# Designing a nanobody against a STAS/SEC14 domain-containing protein

The target is a STAS/SEC14 domain-containing protein from Methylococcaceae.

Target sequence: MSAKIISTTDGIVTIKITGLFTYPDQLALQNATIDLIPQQGKISVLSIYEDFQGWSKDDRWEDVSFQEKSDPYIKKMAIVGEEKWRELALMSVGAGFRGFPVAYFQTAELDKAKAWLMSE

Starting nanobody, numbered sequentially: EVQLVESGGGLVQPGGSLRLSCTASGMISKSNRRGWYRQAPGNQRELAATILSSGRAYYADSVKGRFTISRDKNTVYLQMNSLKPEDTAVYYCHLLDYGYYDLPALYWGQGTQVTVSS

The two are predicted to dock like this:
Amino acid sequence: MSAKIISTTDGIVTIKITGLFTYPDQLALQNATIDLIPQQGKISVLSIYEDFQGWSKDDRWEDVSFQEKSDPYIKKMAIVGEEKWRELALMSVGAGFRGFPVAYFQTAELDKAKAWLMSE
Amino acid sequence: EVQLVESGGGLVQPGGSLRLSCTASGMISKSNRRGWYRQAPGNQRELAATILSSGRAYYADSVKGRFTISRDKNTVYLQMNSLKPEDTAVYYCHLLDYGYYDLPALYWGQGTQVTVSS
């Protein structure tokens, strides 16, 4: 499994994705996060790319059914990774048409990403 | 390899209409997302409209009710009605292909100018 939830503190669900991100990895993350959605509030998401190799070929990446269920419970999303992945990552996650802000930070900017997630 | 050809921009008065089109050529899988971003002078590029391979469409709040995105085969259309000066920007069509490559492949058009002024 190249994707794991590594922290759930302070209303932030922190995900680490290592190597190649596959659609089965996304399904596993989705199943794990269903139980974490707070009944009383929203969560923020921090996705950290480590030795990231991109996304596997899969027609299912266009499936938006989970995001339609989860988006009302998401406050902000930050992605941390190498600059070369910025544009593809933002477009792949649907930045601009999700109901919450999405921002991309370089690997050295992890503290900035956490600060941004805590800001209003 | 994939090429996007845009057309339909121009100068129009406030309240007017324009129809943008973007035709894709090359090896494109059935699973692809199309749409337009726009960039006004001094601003960052922002999403205007996107359409999935299923035909499901999404719009920025600033254009909802005025813009309609549609697709027919390899061509995507953006019907822009009730245009405002604030809609003045370079409009870039895009294609995100999920199915032919090891990675999702992202392509951009060259951009077409839309100017709304009296």
């Amino acid at each position: 499994m190249s994707a794991k939830i590594i922290s759930t503190t302070d209303g932030i669900v922190t995900i680490k994705i290592t190597g190649l991100f596959t659609y089965p990895d996304q399904l596993a993350l989705q199943n794990a996060t269903i139980d974490l959605i707070p009944q009383q509030g929203k969560i923020s998401v921090l996705s950290i790319y480590e030795d990231f190799q991109g996304w596997s070929k899969d027609d299912r990446w266009e499936d938006v059914s989970f995001q339609e269920k989860s988006d009302p419970y998401i406050k902000k999303m930050a992605i941390v990774g190498e600059e070369k992945w910025r544009e593809l990552a933002l477009m792949s996650v649907g930045a601009g048409f999700r109901g919450f802000p999405v921002a991309y930070f370089q690997t050295a900017e992890l503290d900035k990403a956490k600060a941004w997630l805590m800001s209003e | 390899e994939v090429q996007l050809v845009e057309s339909g921009g121009g100068l129009v008065q406030p309240g007017g209409s324009l129809r943008l089109s973007c035709t894709a050529s090359g090896m494109i899988s059935k699973s692809n997302r199309r749409g337009w971003y726009r960039q006004a002078p001094g601003n960052q590029r922002e999403l205007a409209a996107t359409i999935l391979s299923s035909g499901r469409a999404y719009y920025a709040d600033s254009v909802k009710g005025r813009f309609t995105i549609s697709r027919d085969k390899n061509t995507v259309y953006l019907q822009m009605n009730s245009l405002k000066p604030e809609d003045t920007a370079v409009y870039y069509c895009h294609l995100l292909d999920y199915g032919y490559y090891d990675l999702p492949a992202l392509y951009w058009g060259q951009g077409t100018q839309v100017t709304v002024s009296s």

None of these binders has been made or tested; all structures and binding effects are computed predictions.

## The target loop from Gln53 to Glu62

Binder Ser53 in CDR2 hydrogen-bonds to target Glu62, and Leu103 in CDR3 lies against target Gly54 and Trp55. Is S53T+L103F good or bad for binding?

Prediction: Neither, so the starting design remains the incumbent. Threonine retains a hydroxyl and the same hydrogen bonds, while phenylalanine trades target Trp55 for Leu20 and Gln53, apparently an even exchange.

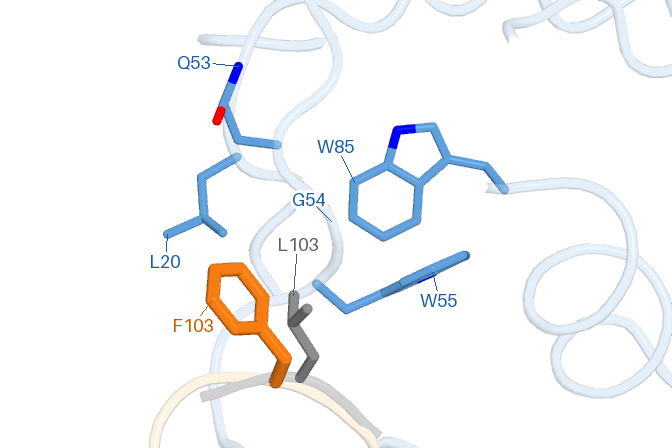
L103F beside target Leu20, Gln53, Gly54 and Trp55, with the old side chain gray, the new one orange and target residues blue. Dashes in these pictures mark polar contacts in a single prediction; the text goes by what most predictions agree on, which may be fewer bonds.

Binder Tyr98 in CDR3 rests on target Trp61 and Glu62. Does Y98W push affinity up or down?

Prediction: Up, and this candidate becomes the incumbent. Tryptophan also reaches target Trp55 and Ser92 and hydrogen-bonds to Glu62, which gains a salt bridge with binder Arg33. The larger ring probably fills the site better while supplying a hydrogen-bond donor.

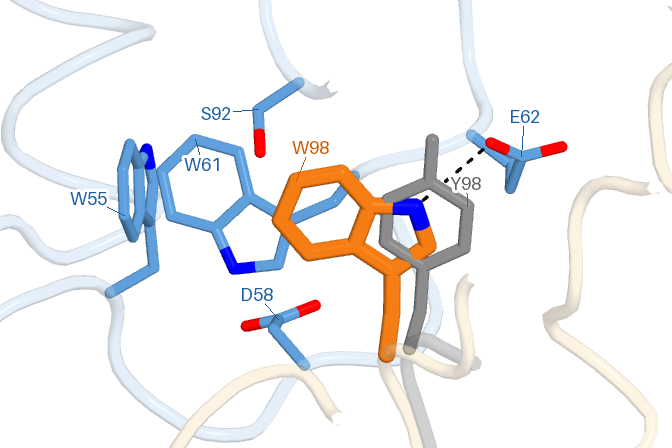
Y98W among target Trp55, Trp61, Glu62 and Ser92.

In CDR1, binder Ser31 hydrogen-bonds to the backbone of target Asp59, while Arg33 pairs with target Glu62 and bonds to the Met91 and Ser92 backbone. Is the binder improved by S31R+R33K?

Prediction: It appears not; binding worsens greatly. Arg31 touches Asp59 without the hydrogen bond, Lys33 keeps only the Met91 bond, and binder Trp98 loses Glu62. Disruption of this polar network is the likely cost.

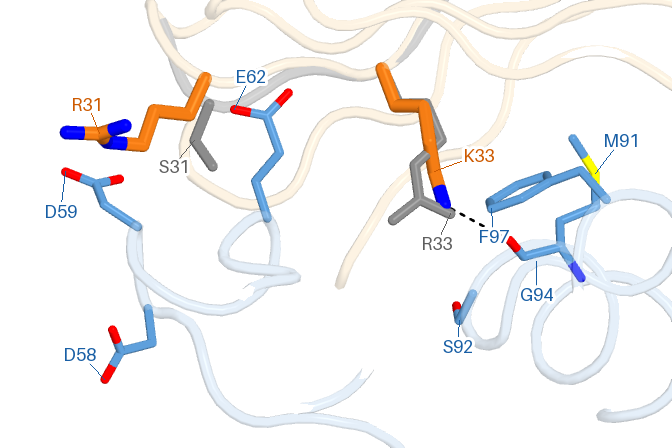
S31R+R33K near target Asp59, Glu62, Met91 and Ser92.

## CDR3 and the surface around target Met91

Binder Leu96 grazes target Leu88, Met91 and Ser92, and binder Tyr100 only brushes target Lys57. Is L96F+Y100L a poorer binder than the incumbent?

Prediction: No, a better one, and both substitutions carry forward. Phe96 packs against Met91 and Ser92, while Leu100 stays peripheral. An aromatic ring suits methionine's flexible, nonpolar side chain, which may explain the gain, though neither substitution is tried alone.

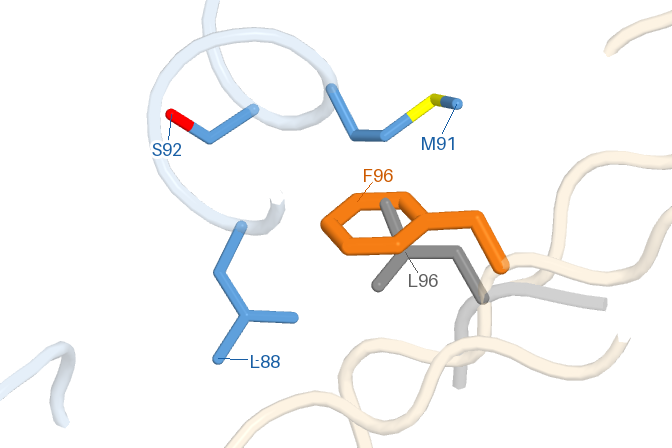
L96F beside target Leu88, Met91 and Ser92.

The backbone of binder Gly99 hydrogen-bonds to target Lys57. How does G99P affect the thermodynamic favourability of binding?

Prediction: It goes down. Proline makes no steady target contact, and binder Ser31 loses its bond to target Asp59. Proline lacks an amide hydrogen and restricts the backbone, either of which could explain the lost Lys57 bond.

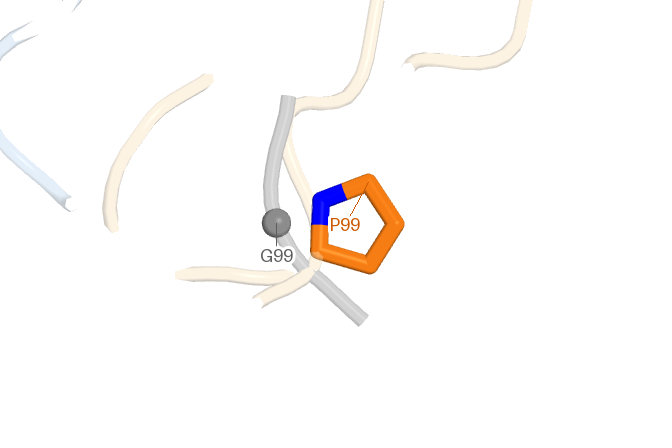
G99P, with no target residue close enough to be drawn.

Binder Leu103 now leans on target Trp85, and binder Ala105 has no lasting target contact. Is L103Q+A105V good or bad for binding?

Prediction: Good, and the pair joins the incumbent. Gln103 packs on target Gly54 and hydrogen-bonds to the Trp55 backbone, while Val105 just skims target Leu88. An amide is a natural partner for a loop's backbone, but the credit cannot be divided.

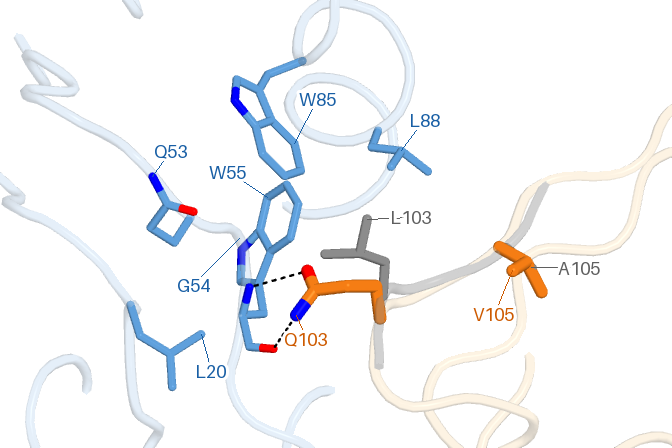
L103Q+A105V near target Gly54, Trp55, Trp85 and Leu88.

## Target Glu62 and Glu87

Binder Arg33 contacts target Glu62, Met91 and Phe97, while binder Trp98 spans target Trp55, Trp61, Glu62 and Ser92. Which way does R33Y+W98F move affinity?

Prediction: Sharply down. Tyr33 still touches Glu62 and Phe97 but forms neither the salt bridge nor the Met91 backbone bond. Phe98 keeps only its packing on Trp61 and Glu62. The buried acid probably misses its charged partner and the tryptophan's donor.

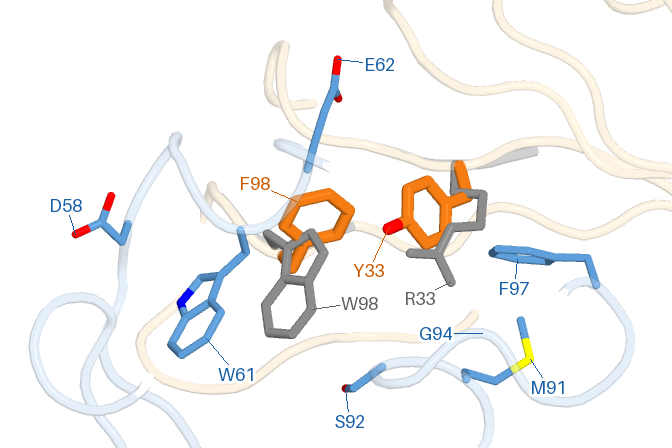
R33Y+W98F around target Trp61, Glu62, Met91 and Phe97.

Binder Leu106 in CDR3 sits against target Glu87 and Met91. Does L106S improve the binder?

Prediction: It appears so, making this the new incumbent. Serine gives up Met91 but hydrogen-bonds to Glu87. A small hydroxyl seems a better neighbour for that carboxylate than a greasy branch.

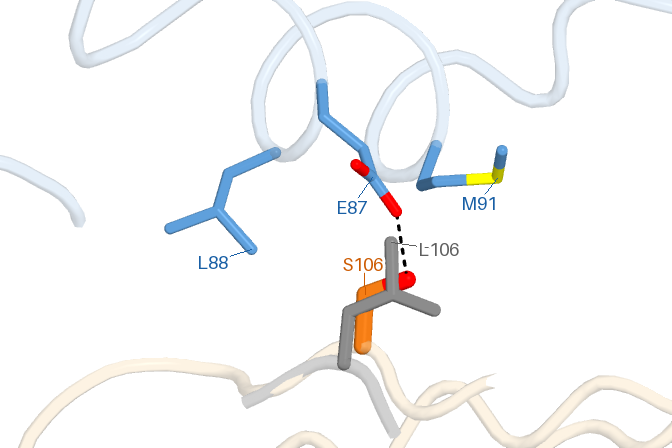
L106S beside target Glu87, Leu88 and Met91.

Binder Gln103 touches target Gly54 and bonds to the Trp55 backbone, and binder Val105 skims target Leu88. Does Q103H+V105W bind more poorly than the incumbent?

Prediction: Yes, more poorly. His103 hardly reaches Trp55, Trp105 adds no real packing, and binder Gly99 loses its bond to target Lys57. The bulkier pair may unsettle CDR3 along the target loop.

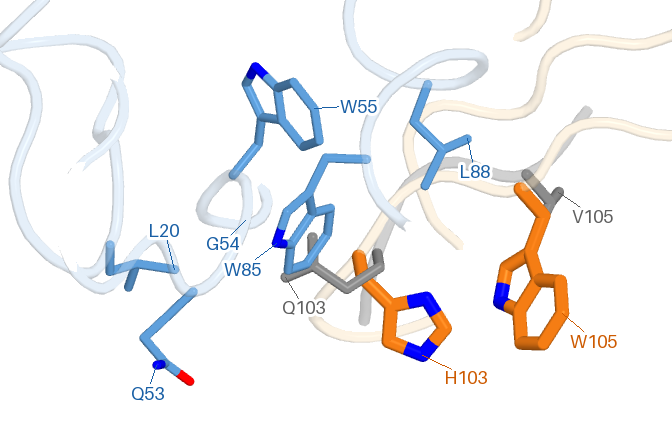
Q103H+V105W near target Gly54, Trp55, Trp85 and Leu88.

## Target Glu68, Phe97 and the Glu87–Ser92 stretch

Binder Tyr58 in CDR2 hydrogen-bonds to target Glu68 and packs on Phe97, while binder Phe96 covers target Met91 and Ser92. What does Y58W+F96I do to the favourability of binding?

Prediction: It falls steeply. Trp58 keeps Phe97 but, lacking the hydroxyl, loses Glu68. Ile96 touches target Leu88 instead of Met91 and Ser92, and binder Ser106 leaves target Glu87. Any of these losses could contribute.

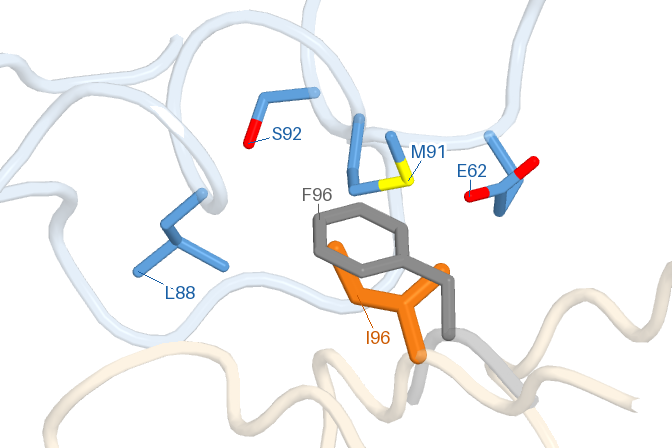
F96I beside target Leu88, Met91 and Ser92.

Binder Ser106 touches and hydrogen-bonds to target Glu87. Good or bad for binding: S106G?

Prediction: Bad. Glycine has no steady contact with the target. This suggests that serine's advantage over leucine involves its hydroxyl as well as any relief from crowding.

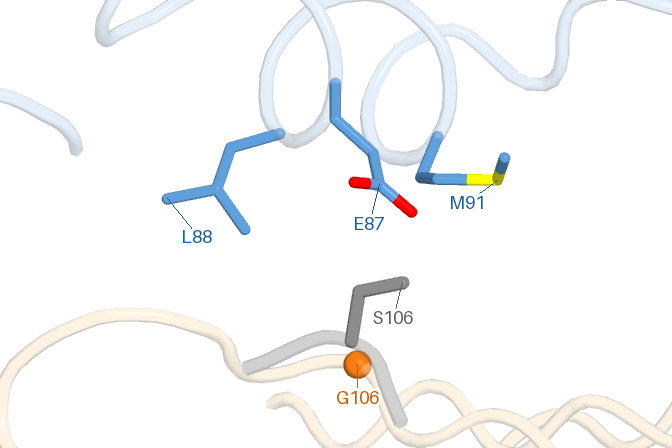
S106G near target Glu87, Leu88 and Met91.

Binder Arg33 forms a salt bridge with target Glu62, bonds to the Met91 backbone and lies on Phe97. Does R33K alone raise or lower affinity?

Prediction: It lowers it. Lysine retains only the Met91 bond. Positive charge seems insufficient here: arginine's broad, flat guanidinium can serve several partners at once.

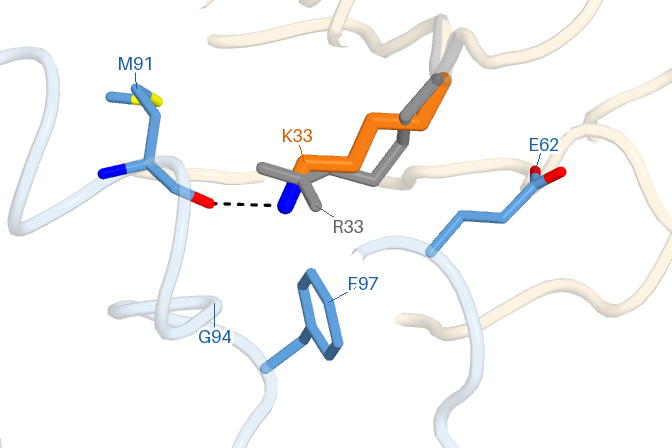
R33K among target Glu62, Met91 and Phe97.

## The rim near target Asp59

Binder Ser31 now makes only glancing contact with target Asp59 and Glu62. Is the binder improved by S31T?

Prediction: It appears not; little changes, and the incumbent stays. Threonine packs on both acids, but an extra methyl probably gains little against charged residues.

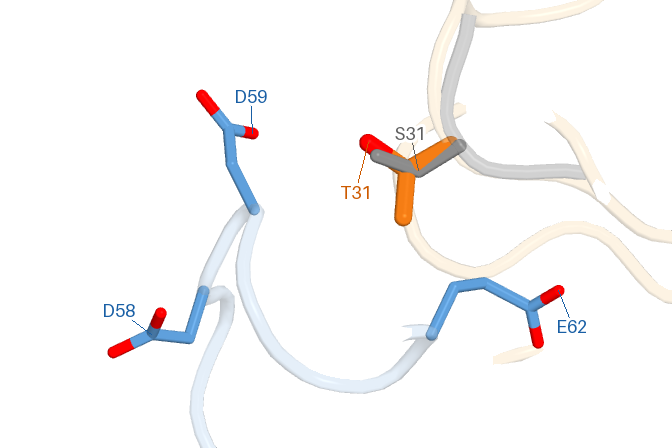
S31T near target Asp58, Asp59 and Glu62.

Binder Gly99 holds target Lys57 through a backbone hydrogen bond. Is G99Q a poorer binder than the incumbent?

Prediction: No, an equivalent one, so glycine is kept. Glutamine preserves that bond and adds another to the backbone of target Asp58, without evident benefit. Together with the proline result, this suggests that the backbone matters more than the side chain here.

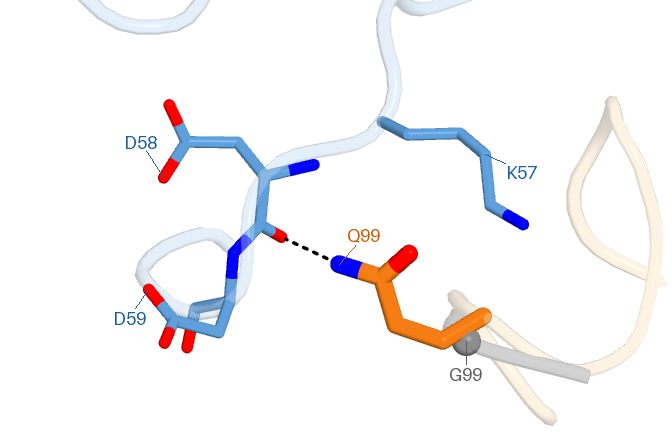
G99Q beside target Lys57, Asp58 and Asp59.

## Target Trp55, Trp61 and Leu88

Binder Trp98 packs on target Trp55, Trp61, Glu62 and Ser92 and hydrogen-bonds to Glu62, while binder Gln103 bonds to the Trp55 backbone. How is the favourability of binding affected by W98T+Q103L?

Prediction: It drops a long way. Thr98 finds the backbone of target Asp59 but loses Trp55, Ser92 and the Glu62 bond. Leu103 touches target Gly54 and Trp85 without hydrogen bonding. Threonine is probably too small for this site, though both substitutions may share the blame.

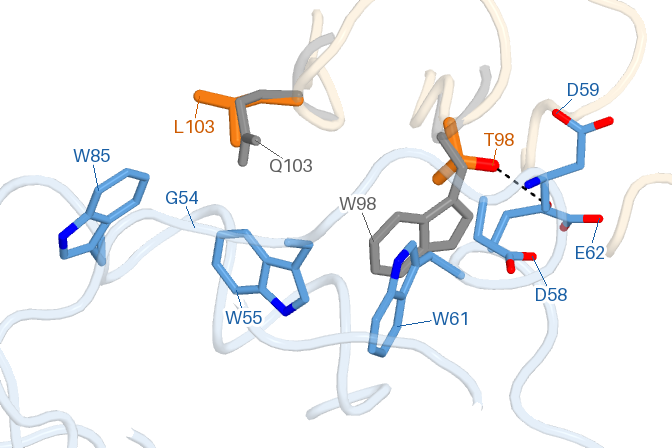
W98T+Q103L near target Gly54, Trp55, Trp61, Glu62 and Trp85.

Binder Ser106 offers its hydroxyl to target Glu87. Is S106F good or bad for binding?

Prediction: Bad. Phenylalanine packs on target Glu87, Leu88 and Met91, but Glu87 loses its hydrogen bonds from both this position and binder Trp108. Framework Tyr37 also leaves Met91. The added packing apparently cannot repay those losses.

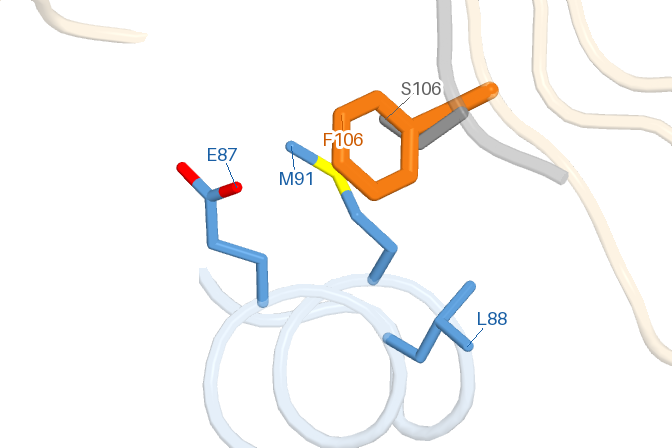
S106F against target Glu87, Leu88 and Met91.

Binder Phe96 lies on target Met91 and Ser92, and binder Pro104 on target Trp55. Does F96Y+P104Y push affinity up or down?

Prediction: Far down. Tyr96 adds target Leu88 and Tyr104 adds target Trp61, but binder Trp98 loses its packing on target Glu62 and Ser92, and binder Arg33 leaves target Phe97. Extra bulk, or the loss of proline's rigidity, may displace Trp98.

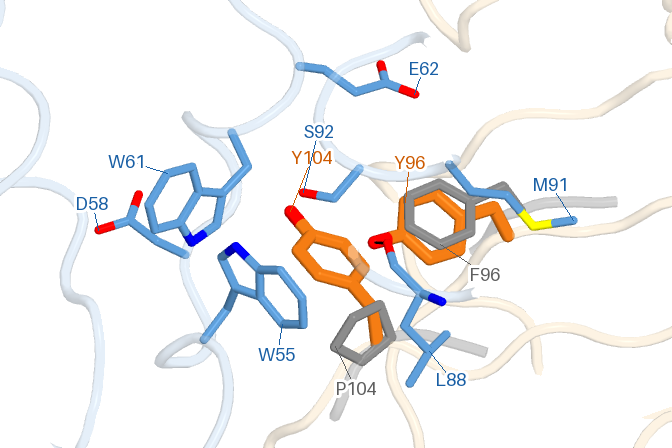
F96Y+P104Y around target Trp55, Trp61, Leu88, Met91 and Ser92.

## What the predictions favor

The best candidate carries L96F+Y98W+Y100L+L103Q+A105V+L106S. It is predicted to bind far better than the starting design, with a confidently modelled interface.

Final sequence: EVQLVESGGGLVQPGGSLRLSCTASGMISKSNRRGWYRQAPGNQRELAATILSSGRAYYADSVKGRFTISRDKNTVYLQMNSLKPEDTAVYYCHLFDWGLYDQPVSYWGQGTQVTVSS

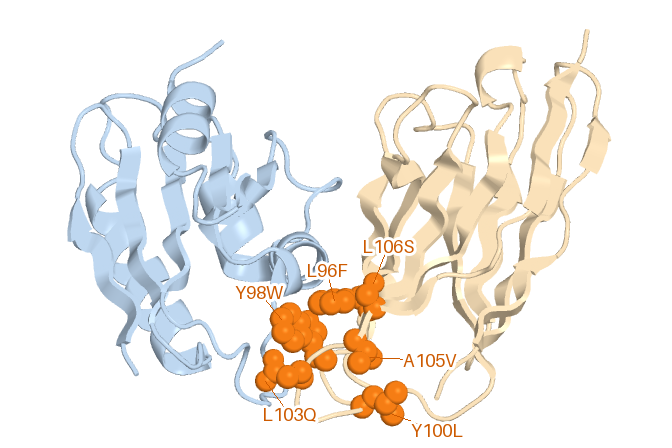
The final complex, with the target pale blue, the binder pale orange and side chains that differ from the start as orange spheres.

The predictions favor nonpolar cover for target Met91 and Phe97, with polar partners for the surrounding glutamates. Binder Tyr37, His94, Phe96 and Trp108 pack on Met91, while Arg33, Leu47, Thr50 and Tyr58 meet Phe97. Target Glu62 is best served by arginine at binder position 33 and tryptophan at 98, whose ring also reaches target Trp55 and Trp61. Target Glu87 prefers a small hydroxyl at 106 alongside Trp108, and target Glu68 pairs with binder Arg56 and Tyr58.

Along the target loop, the favored design has a backbone able to hydrogen-bond at binder position 99, glutamine at 103 and proline at 104. The evidence for Tyr58, Phe96, Gln103 and Pro104 comes only from paired substitutions.

The predictions argue against lysine at binder position 33, proline at 99, glycine or hydrophobic bulk at 106, and smaller side chains at 98. Extra contacts are not expected to help when they come at the cost of the bonds to target Glu62 or Glu87.